# Reading a minibinder interface on a DUF4276 protein, swap by swap

The surface this binder covers on its target, a bacterial DUF4276 family protein, combines a long loop, a pair of phenylalanines on a strand and parts of the neighboring helices. It offers greasy side chains, exposed backbone and several positive charges.

The target's sequence is: MTDVYCFAFVEDTPSAAVADKLVAARNARLEHRLVFQKGFPAVMRGFGAIKSKCRTFLSMAKAGSHTFVLTDLDKAQCPCSLIRDWFAIPREIPVDLPPQCIFRVAVREVESWVLADHEAWAAYIKIPGDNFSKTPDQLDDPKQHLLTVIRRKGKKKIHQEMLPKGAAHIGPLYNEVLCEFINTSWQPERAAENSPSLDRALKALMKI

The starting design is a helical minibinder of 67 residues: QKYRKLSYESRGDHIDRLLELLARLVSGKGSEGDLREAKELVAQVFGDLSEAQVDAKVRYFKAVVAQ

Computed backbone of the complex, before any changes:
Amino acid sequence: MTDVYCFAFVEDTPSAAVADKLVAARNARLEHRLVFQKGFPAVMRGFGAIKSKCRTFLSMAKAGSHTFVLTDLDKAQCPCSLIRDWFAIPREIPVDLPPQCIFRVAVREVESWVLADHEAWAAYIKIPGDNFSKTPDQLDDPKQHLLTVIRRKGKKKIHQEMLPKGAAHIGPLYNEVLCEFINTSWQPERAAENSPSLDRALKALMKI
Amino acid sequence: QKYRKLSYESRGDHIDRLLELLARLVSGKGSEGDLREAKELVAQVFGDLSEAQVDAKVRYFKAVVAQ
């Protein structure tokens, strides 16, 4: 089996770090590898930036390229509904993307997958783990849950830099802290024990 | 070291700009400067490409946009 090279598109830098680790975890179990093209993952900044590129992803598949997309479910009802909306698939046609288009959706946000590695996150962030949800897949807004705990319990300067100021949704170091944790400590297979959505995402990657 | 200079966000910005320039070129509204910039963006995103490889990548993304 030859390695599969793909372009990778994500919404933010924590999602890029998660994508790298998911692919690494998959590859540790298989003889053939899924490999991101040099220069990827790429963060597509802006609201709806990945949604606006969906026709490009299909065009790349038609040209024989694999694409890997990791995006948040956010407020959508389910991954199928999101895919149907974003790719403009009529109701009467099944959701059936080209196999080269590897489209994965985090439930609700990638933060739920981060929080699912309970002990590692608590040790890294230096806030006792009983302050964070043990069932992060069930949170309506995992990012807001995380920020709420940081606001209430965070005592370090780095905690203050994670918190939003003014109209911002996150603090200036929020993404850097998450990326450092993901890169140095987060283990997707350990997190999958506490996140059914992550477990499903890993199993889906194993079948490619 | 080299990996740290090529941030994930910078890659995304380069891809967005690349696709924008190539859409202009395909529609007949682009300039020679737009083509030159597209080649530079490809070289920055993918790194370590020959001139022929850059030209091939530009041609690939141009075809993607034309669909």

Every structure here is a model, and each verdict of better or worse comes from a computed assessment of the interface, not a measured affinity. Each trial makes one or two swaps in the binder and is compared with the running best.

## Trial 1: Y3R

Y3R is predicted to bind worse than the starting design. The binder's Y3 sits in a loop with no lasting hold on the target, and the arginine variant cannot be placed reliably. The contacts do not explain this result.

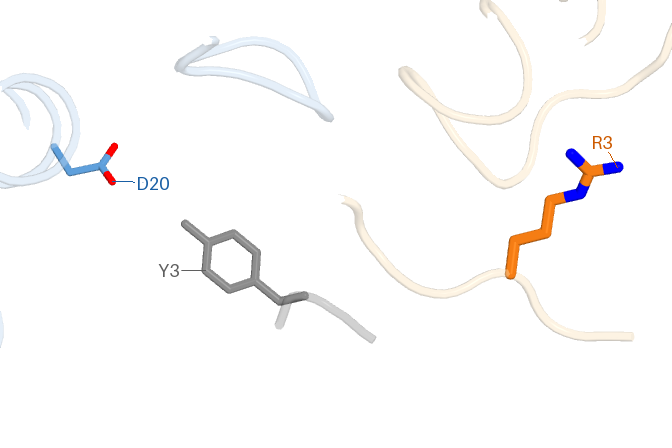
Y3R is laid onto the earlier pose near target D20, with the old side chain gray, the new one orange and the target residue blue. Dashes in these pictures mark polar contacts in a single prediction; the text goes by what most predictions agree on, which may be fewer bonds.

## Trial 2: L19D

The swap L19D is computed to be unfavorable. In the binder's first helix, L19 rests against target K53. An aspartate might seem a natural partner for lysine, but no convincing complex emerges. Leucine may be using the lysine's hydrocarbon stem, which a short, charged side chain would cover poorly.

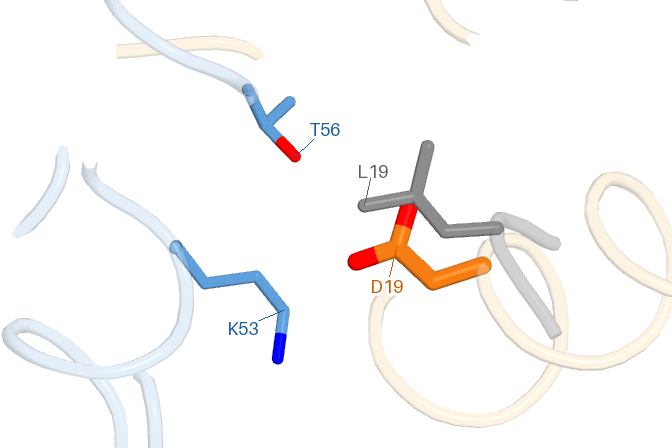
L19D is overlaid on the earlier pose beside target K53 and T56.

## Trial 3: Y8Q

Y8Q is predicted to be harmful. This first-helix tyrosine nestles among target T13, A16, P41 and V43, hydrogen bonds to target D20, and pairs its backbone with that of V43. With glutamine, the binder's position becomes uncertain. Glutamine can form hydrogen bonds too, so the broad ring is probably what is missed.

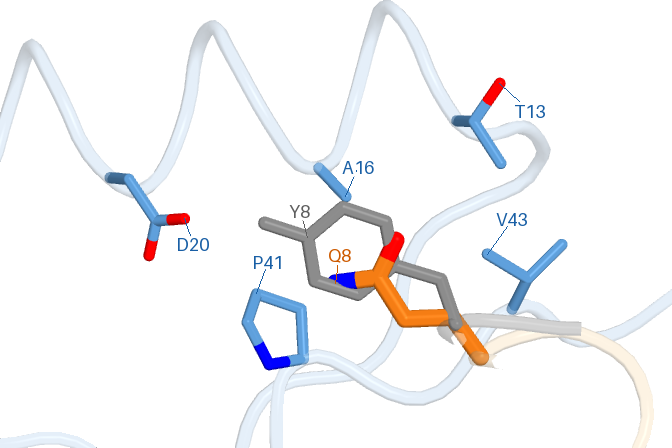
Y8Q is shown among target T13, A16, D20, P41 and V43.

## Trial 4: R11T/G12V

Together, R11T/G12V are computed to be unfavorable. In the first helix, R11 lies along target G39 and A42 and hydrogen bonds to the backbone of P41, while binder G12 just brushes target A42, V43 and M44. The variant has no dependable placement. Threonine may be too short, or valine may crowd the loop, but the pair cannot separate these possibilities.

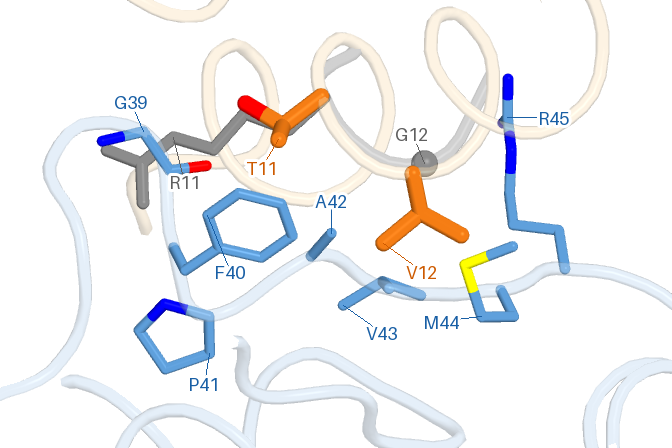
R11T/G12V is superimposed on the earlier pose along the target loop from G39 to R45.

## Trial 5: Y3K

With Y3K, the design is predicted to bind worse. As with arginine, a loop tyrosine that has no stable target contact gives way to a positive charge, and the modelled complex becomes unreliable. The two results agree, though the contacts supply no reason.

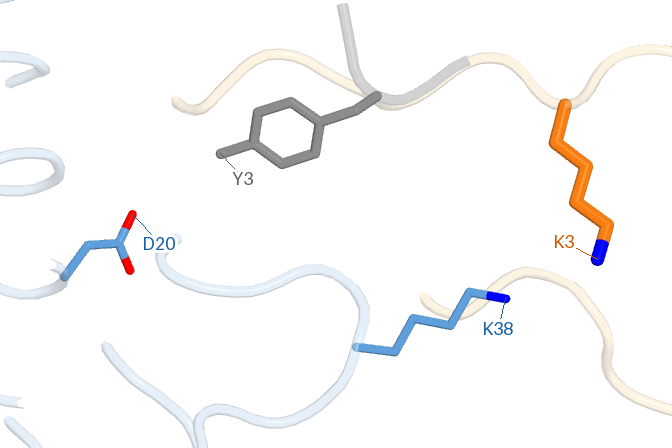
Y3K is laid onto the earlier pose with target D20 and K38.

## Trial 6: E9Y

E9Y is predicted to be harmful. The binder's E9, in the first helix, leans against target T13, V43 and R45, whereas the tyrosine variant finds no clear docking position. A flexible acid plausibly suits the neighborhood of that arginine better than a bulky, neutral ring.

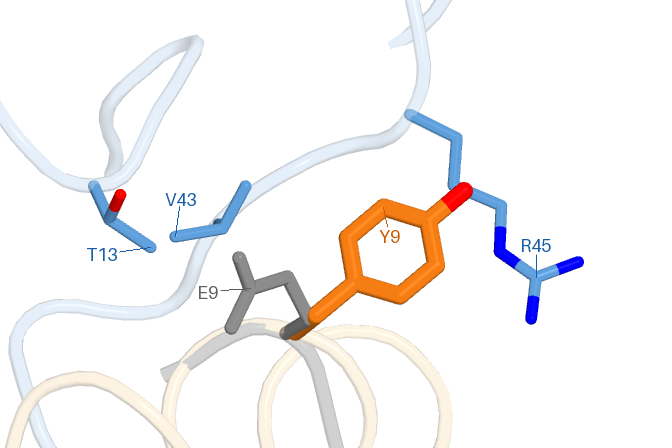
E9Y appears beside target T13, V43 and R45.

## Trial 7: Y60I

Y60I is computed to be unfavorable, so the starting design remains the running best. From the third helix, binder Y60 meets target F7 and hydrogen bonds to target S65. The variant's contacts are too uncertain to read, but isoleucine has neither ring nor hydroxyl, suggesting that greasiness alone is not enough here.

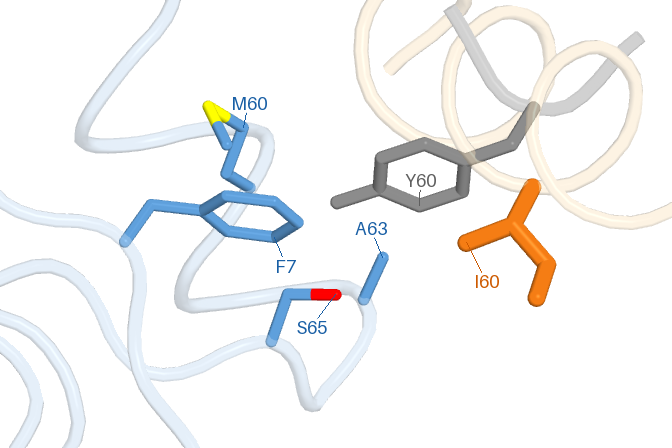
Y60I is shown with target F7, M60, A63 and S65.

## Trial 8: V45L

V45L is predicted to bind far better, and it becomes the running best. In the second helix, valine only grazes target K38, G39 and F40, while leucine settles against G39 and F40. Elsewhere, binder F61 gains a contact with target M60. Leucine is one carbon larger, and its extra reach seems to turn a loose approach into snug packing.

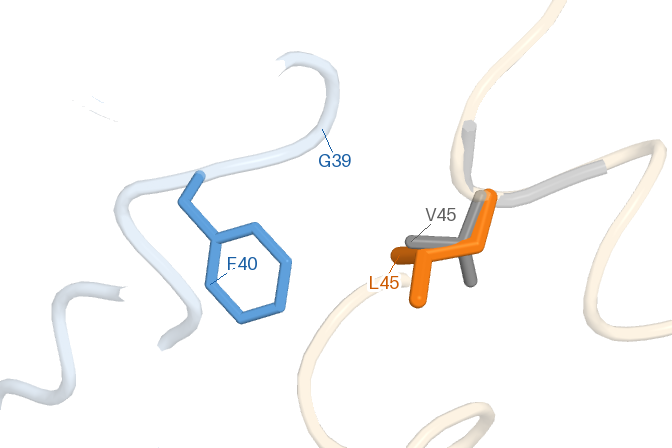
V45L is drawn next to target G39 and F40.

## Trial 9: Y60M/V64L

Against this new running best, Y60M/V64L is computed to be strongly unfavorable. Both positions are in the third helix, where Y60 engages target F7 and S65, and V64 touches target M60. The double variant cannot be positioned with confidence. Losing the tyrosine's ring and hydroxyl would fit the Y60I result, although the larger leucine could also contribute.

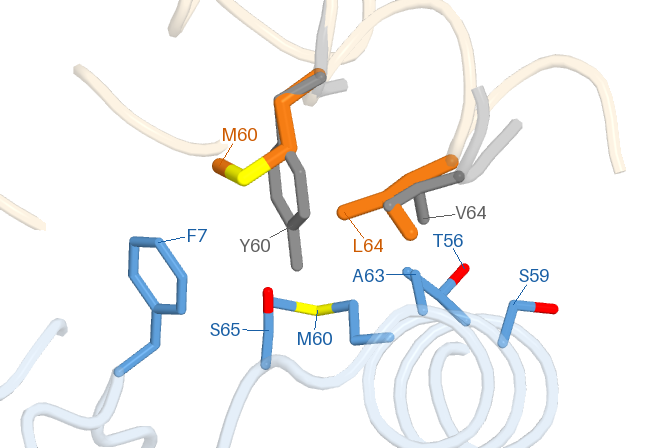
Y60M/V64L is shown with target F7, T56, S59, M60, A63 and S65.

## Trial 10: R11E

R11E is predicted to be very harmful. The first-helix arginine covers target G39 and A42 and bonds to the backbone of P41, and with glutamate no trustworthy arrangement appears. Backbone carbonyls need a hydrogen bond donor, which arginine supplies and a charged glutamate cannot. That mismatch is a likely part of the cost.

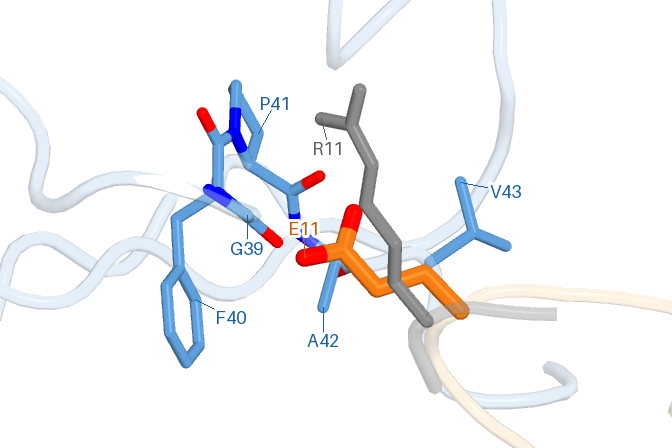
R11E is overlaid on the earlier pose beside target G39 through V43.

## Trial 11: A23E/G47Q

The pair A23E/G47Q is predicted to bind far worse. Neither the binder's A23, in the first helix, nor its G47, in a loop, keeps in regular contact with the target, and the variant's placement is unresolved. The contacts offer no explanation, and neither swap can be singled out.

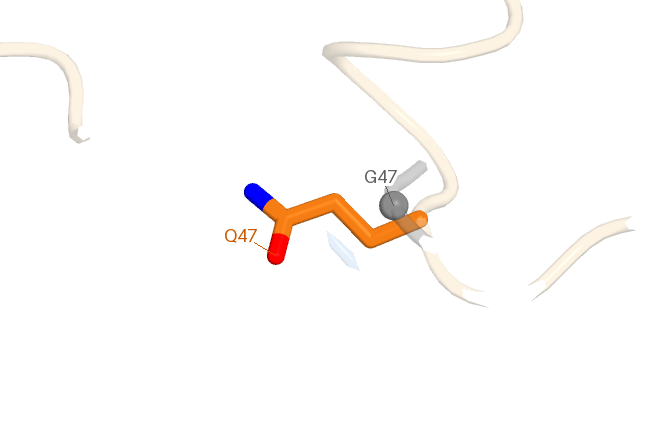
G47Q is laid onto the earlier pose, with no target residue near enough to draw.

## Trial 12: I15F

I15F is computed to be favorable and joins V45L in the running best. In the first helix, isoleucine contacts target F40 and M44. Phenylalanine keeps F40 and exchanges M44 for target F9. A ring that reaches both target phenylalanines probably fills this aromatic patch more fully than a branched aliphatic side chain does.

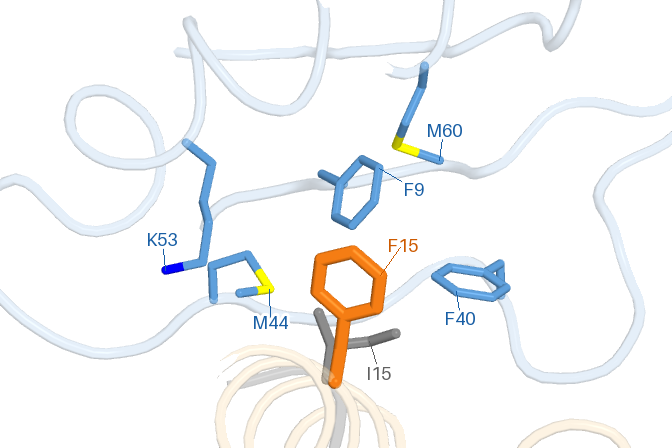
I15F is shown among target F9, F40, M44, K53 and M60.

## Trial 13: Q67W

With Q67W, binding is predicted to be worse. The binder's last residue, Q67, touches target S59 and hydrogen bonds to its backbone. Tryptophan spreads across target S59, K62 and A63 but lacks that bond. Wider coverage apparently does not repay the cost of putting a large ring in place of a polar side chain at the chain's end.

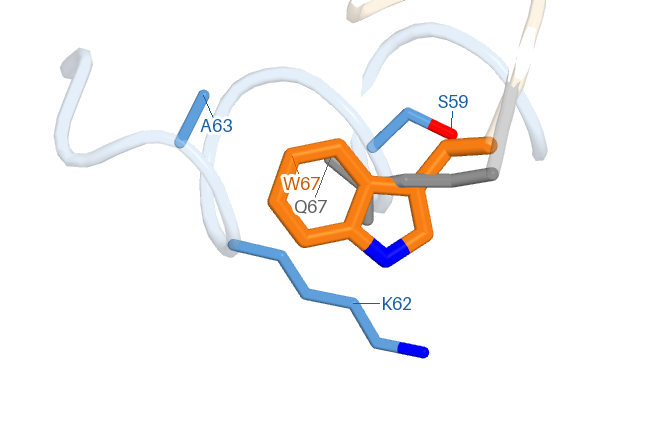
Q67W appears with target S59, K62 and A63.

## Trial 14: S10E/G47Q

S10E/G47Q is predicted to be helpful, and both swaps are carried forward. Binder position 10, in the first helix, has no persistent target contact before or after, and loop position 47 only skims target K38 either way. Binder Q67 even loses its hydrogen bond to target S59, so the contacts leave the gain unexplained. G47Q also appears in trial 11, with a different partner and the opposite outcome, but is never tested alone.

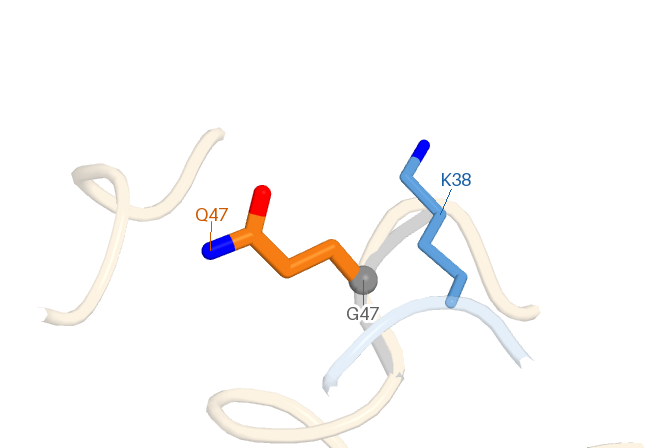
G47Q is drawn beside target K38.

## Trial 15: D48W

D48W is computed to be highly unfavorable. In a binder loop, D48 forms a salt bridge with target K38, and the tryptophan variant yields no credible complex. Removing the charge partner is a likely cause, and the added bulk may be hard to accommodate as well.

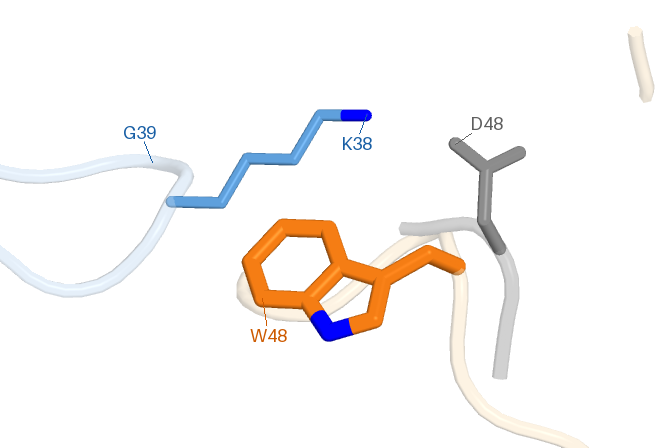
D48W is shown near target K38 and G39.

## Trial 16: R11S

The R11S variant is predicted to bind much worse. In the running best, this first-helix arginine lies over target G39 and A42 and bonds to the backbones of both F40 and P41. Serine leaves the binding geometry in doubt. Since a neutral replacement suffers as well as an acidic one, arginine's reach and hydrogen bond donors seem to matter beyond avoiding a negative charge.

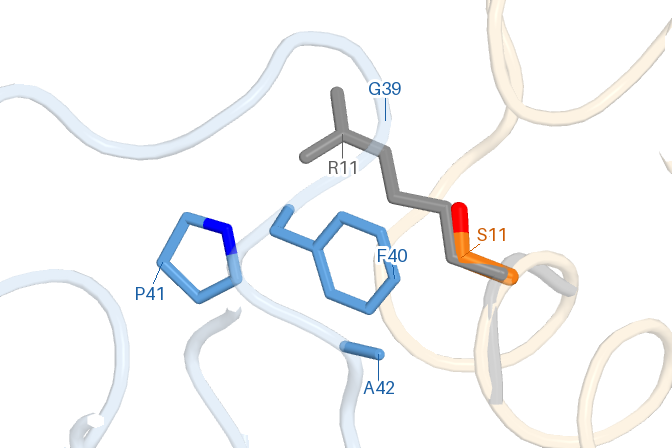
R11S is superimposed on the earlier pose with target G39, F40, P41 and A42.

## Trial 17: F46N

F46N is predicted to be severely harmful. From the second helix, binder F46 presses against target F7 and F40, while the asparagine variant has no well-defined position. A small polar amide is presumably a poor substitute for a ring in this aromatic cluster.

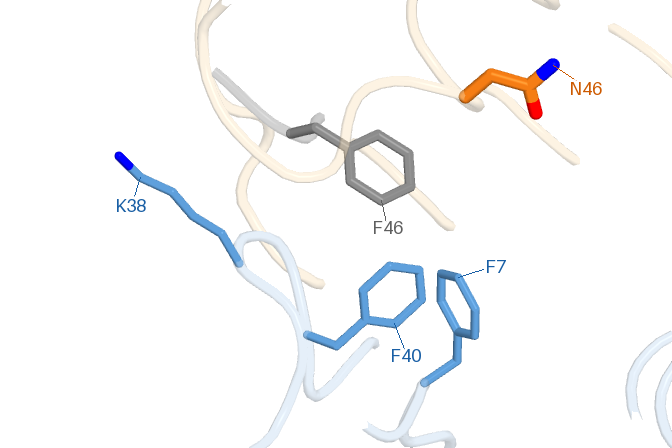
F46N is shown with target F7, K38 and F40.

## The best design of the series

The overall best is the design from trial 14, which carries S10E/I15F/V45L/G47Q. It is predicted to bind far better than the start, and its interface is modelled with confidence.

Its sequence is: QKYRKLSYEERGDHFDRLLELLARLVSGKGSEGDLREAKELVAQLFQDLSEAQVDAKVRYFKAVVAQ

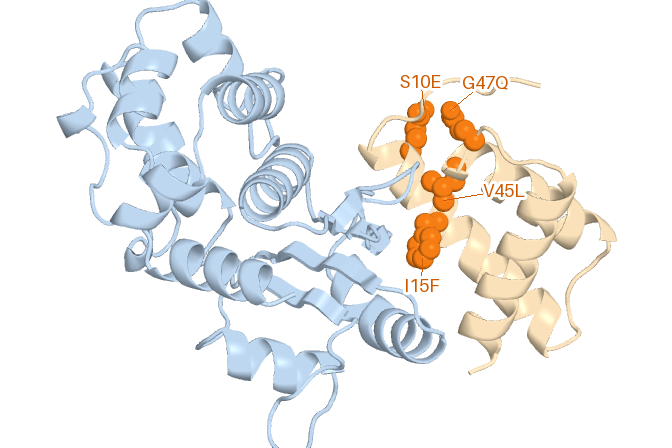
The whole final complex shows the target in pale blue and the binder in pale orange, with side chains that differ from the start as orange spheres.

## What this target wants from a binder

The predictions favor close hydrophobic packing around target F7, F9 and F40. On the binder, that means aromatic rings at positions 15 and 46, leucine's reach at 45, and a tyrosine at 60 that can also hydrogen bond to target S65. Along the target's long loop, they favor a tyrosine at binder position 8 for broad packing and an arginine at 11 to bond with exposed backbone.

Around this core, the models pair binder acids with the target's positive charges: D48 with K38, D13 with R45 and D16 with K53, though only the first of these salt bridges is tested. The binder's E9 is preferred to tyrosine beside target R45, and its L19 to aspartate against target K53. Binder E10 and Q47 are supported only as a pair.

The predictions argue against stripping rings from the binder's interface, shortening R11, putting a positive charge at position 3, or placing tryptophan at 48 or 67. Extra size is favored at 15 and 45, where an already hydrophobic side chain can fit more closely against the patch around target F40.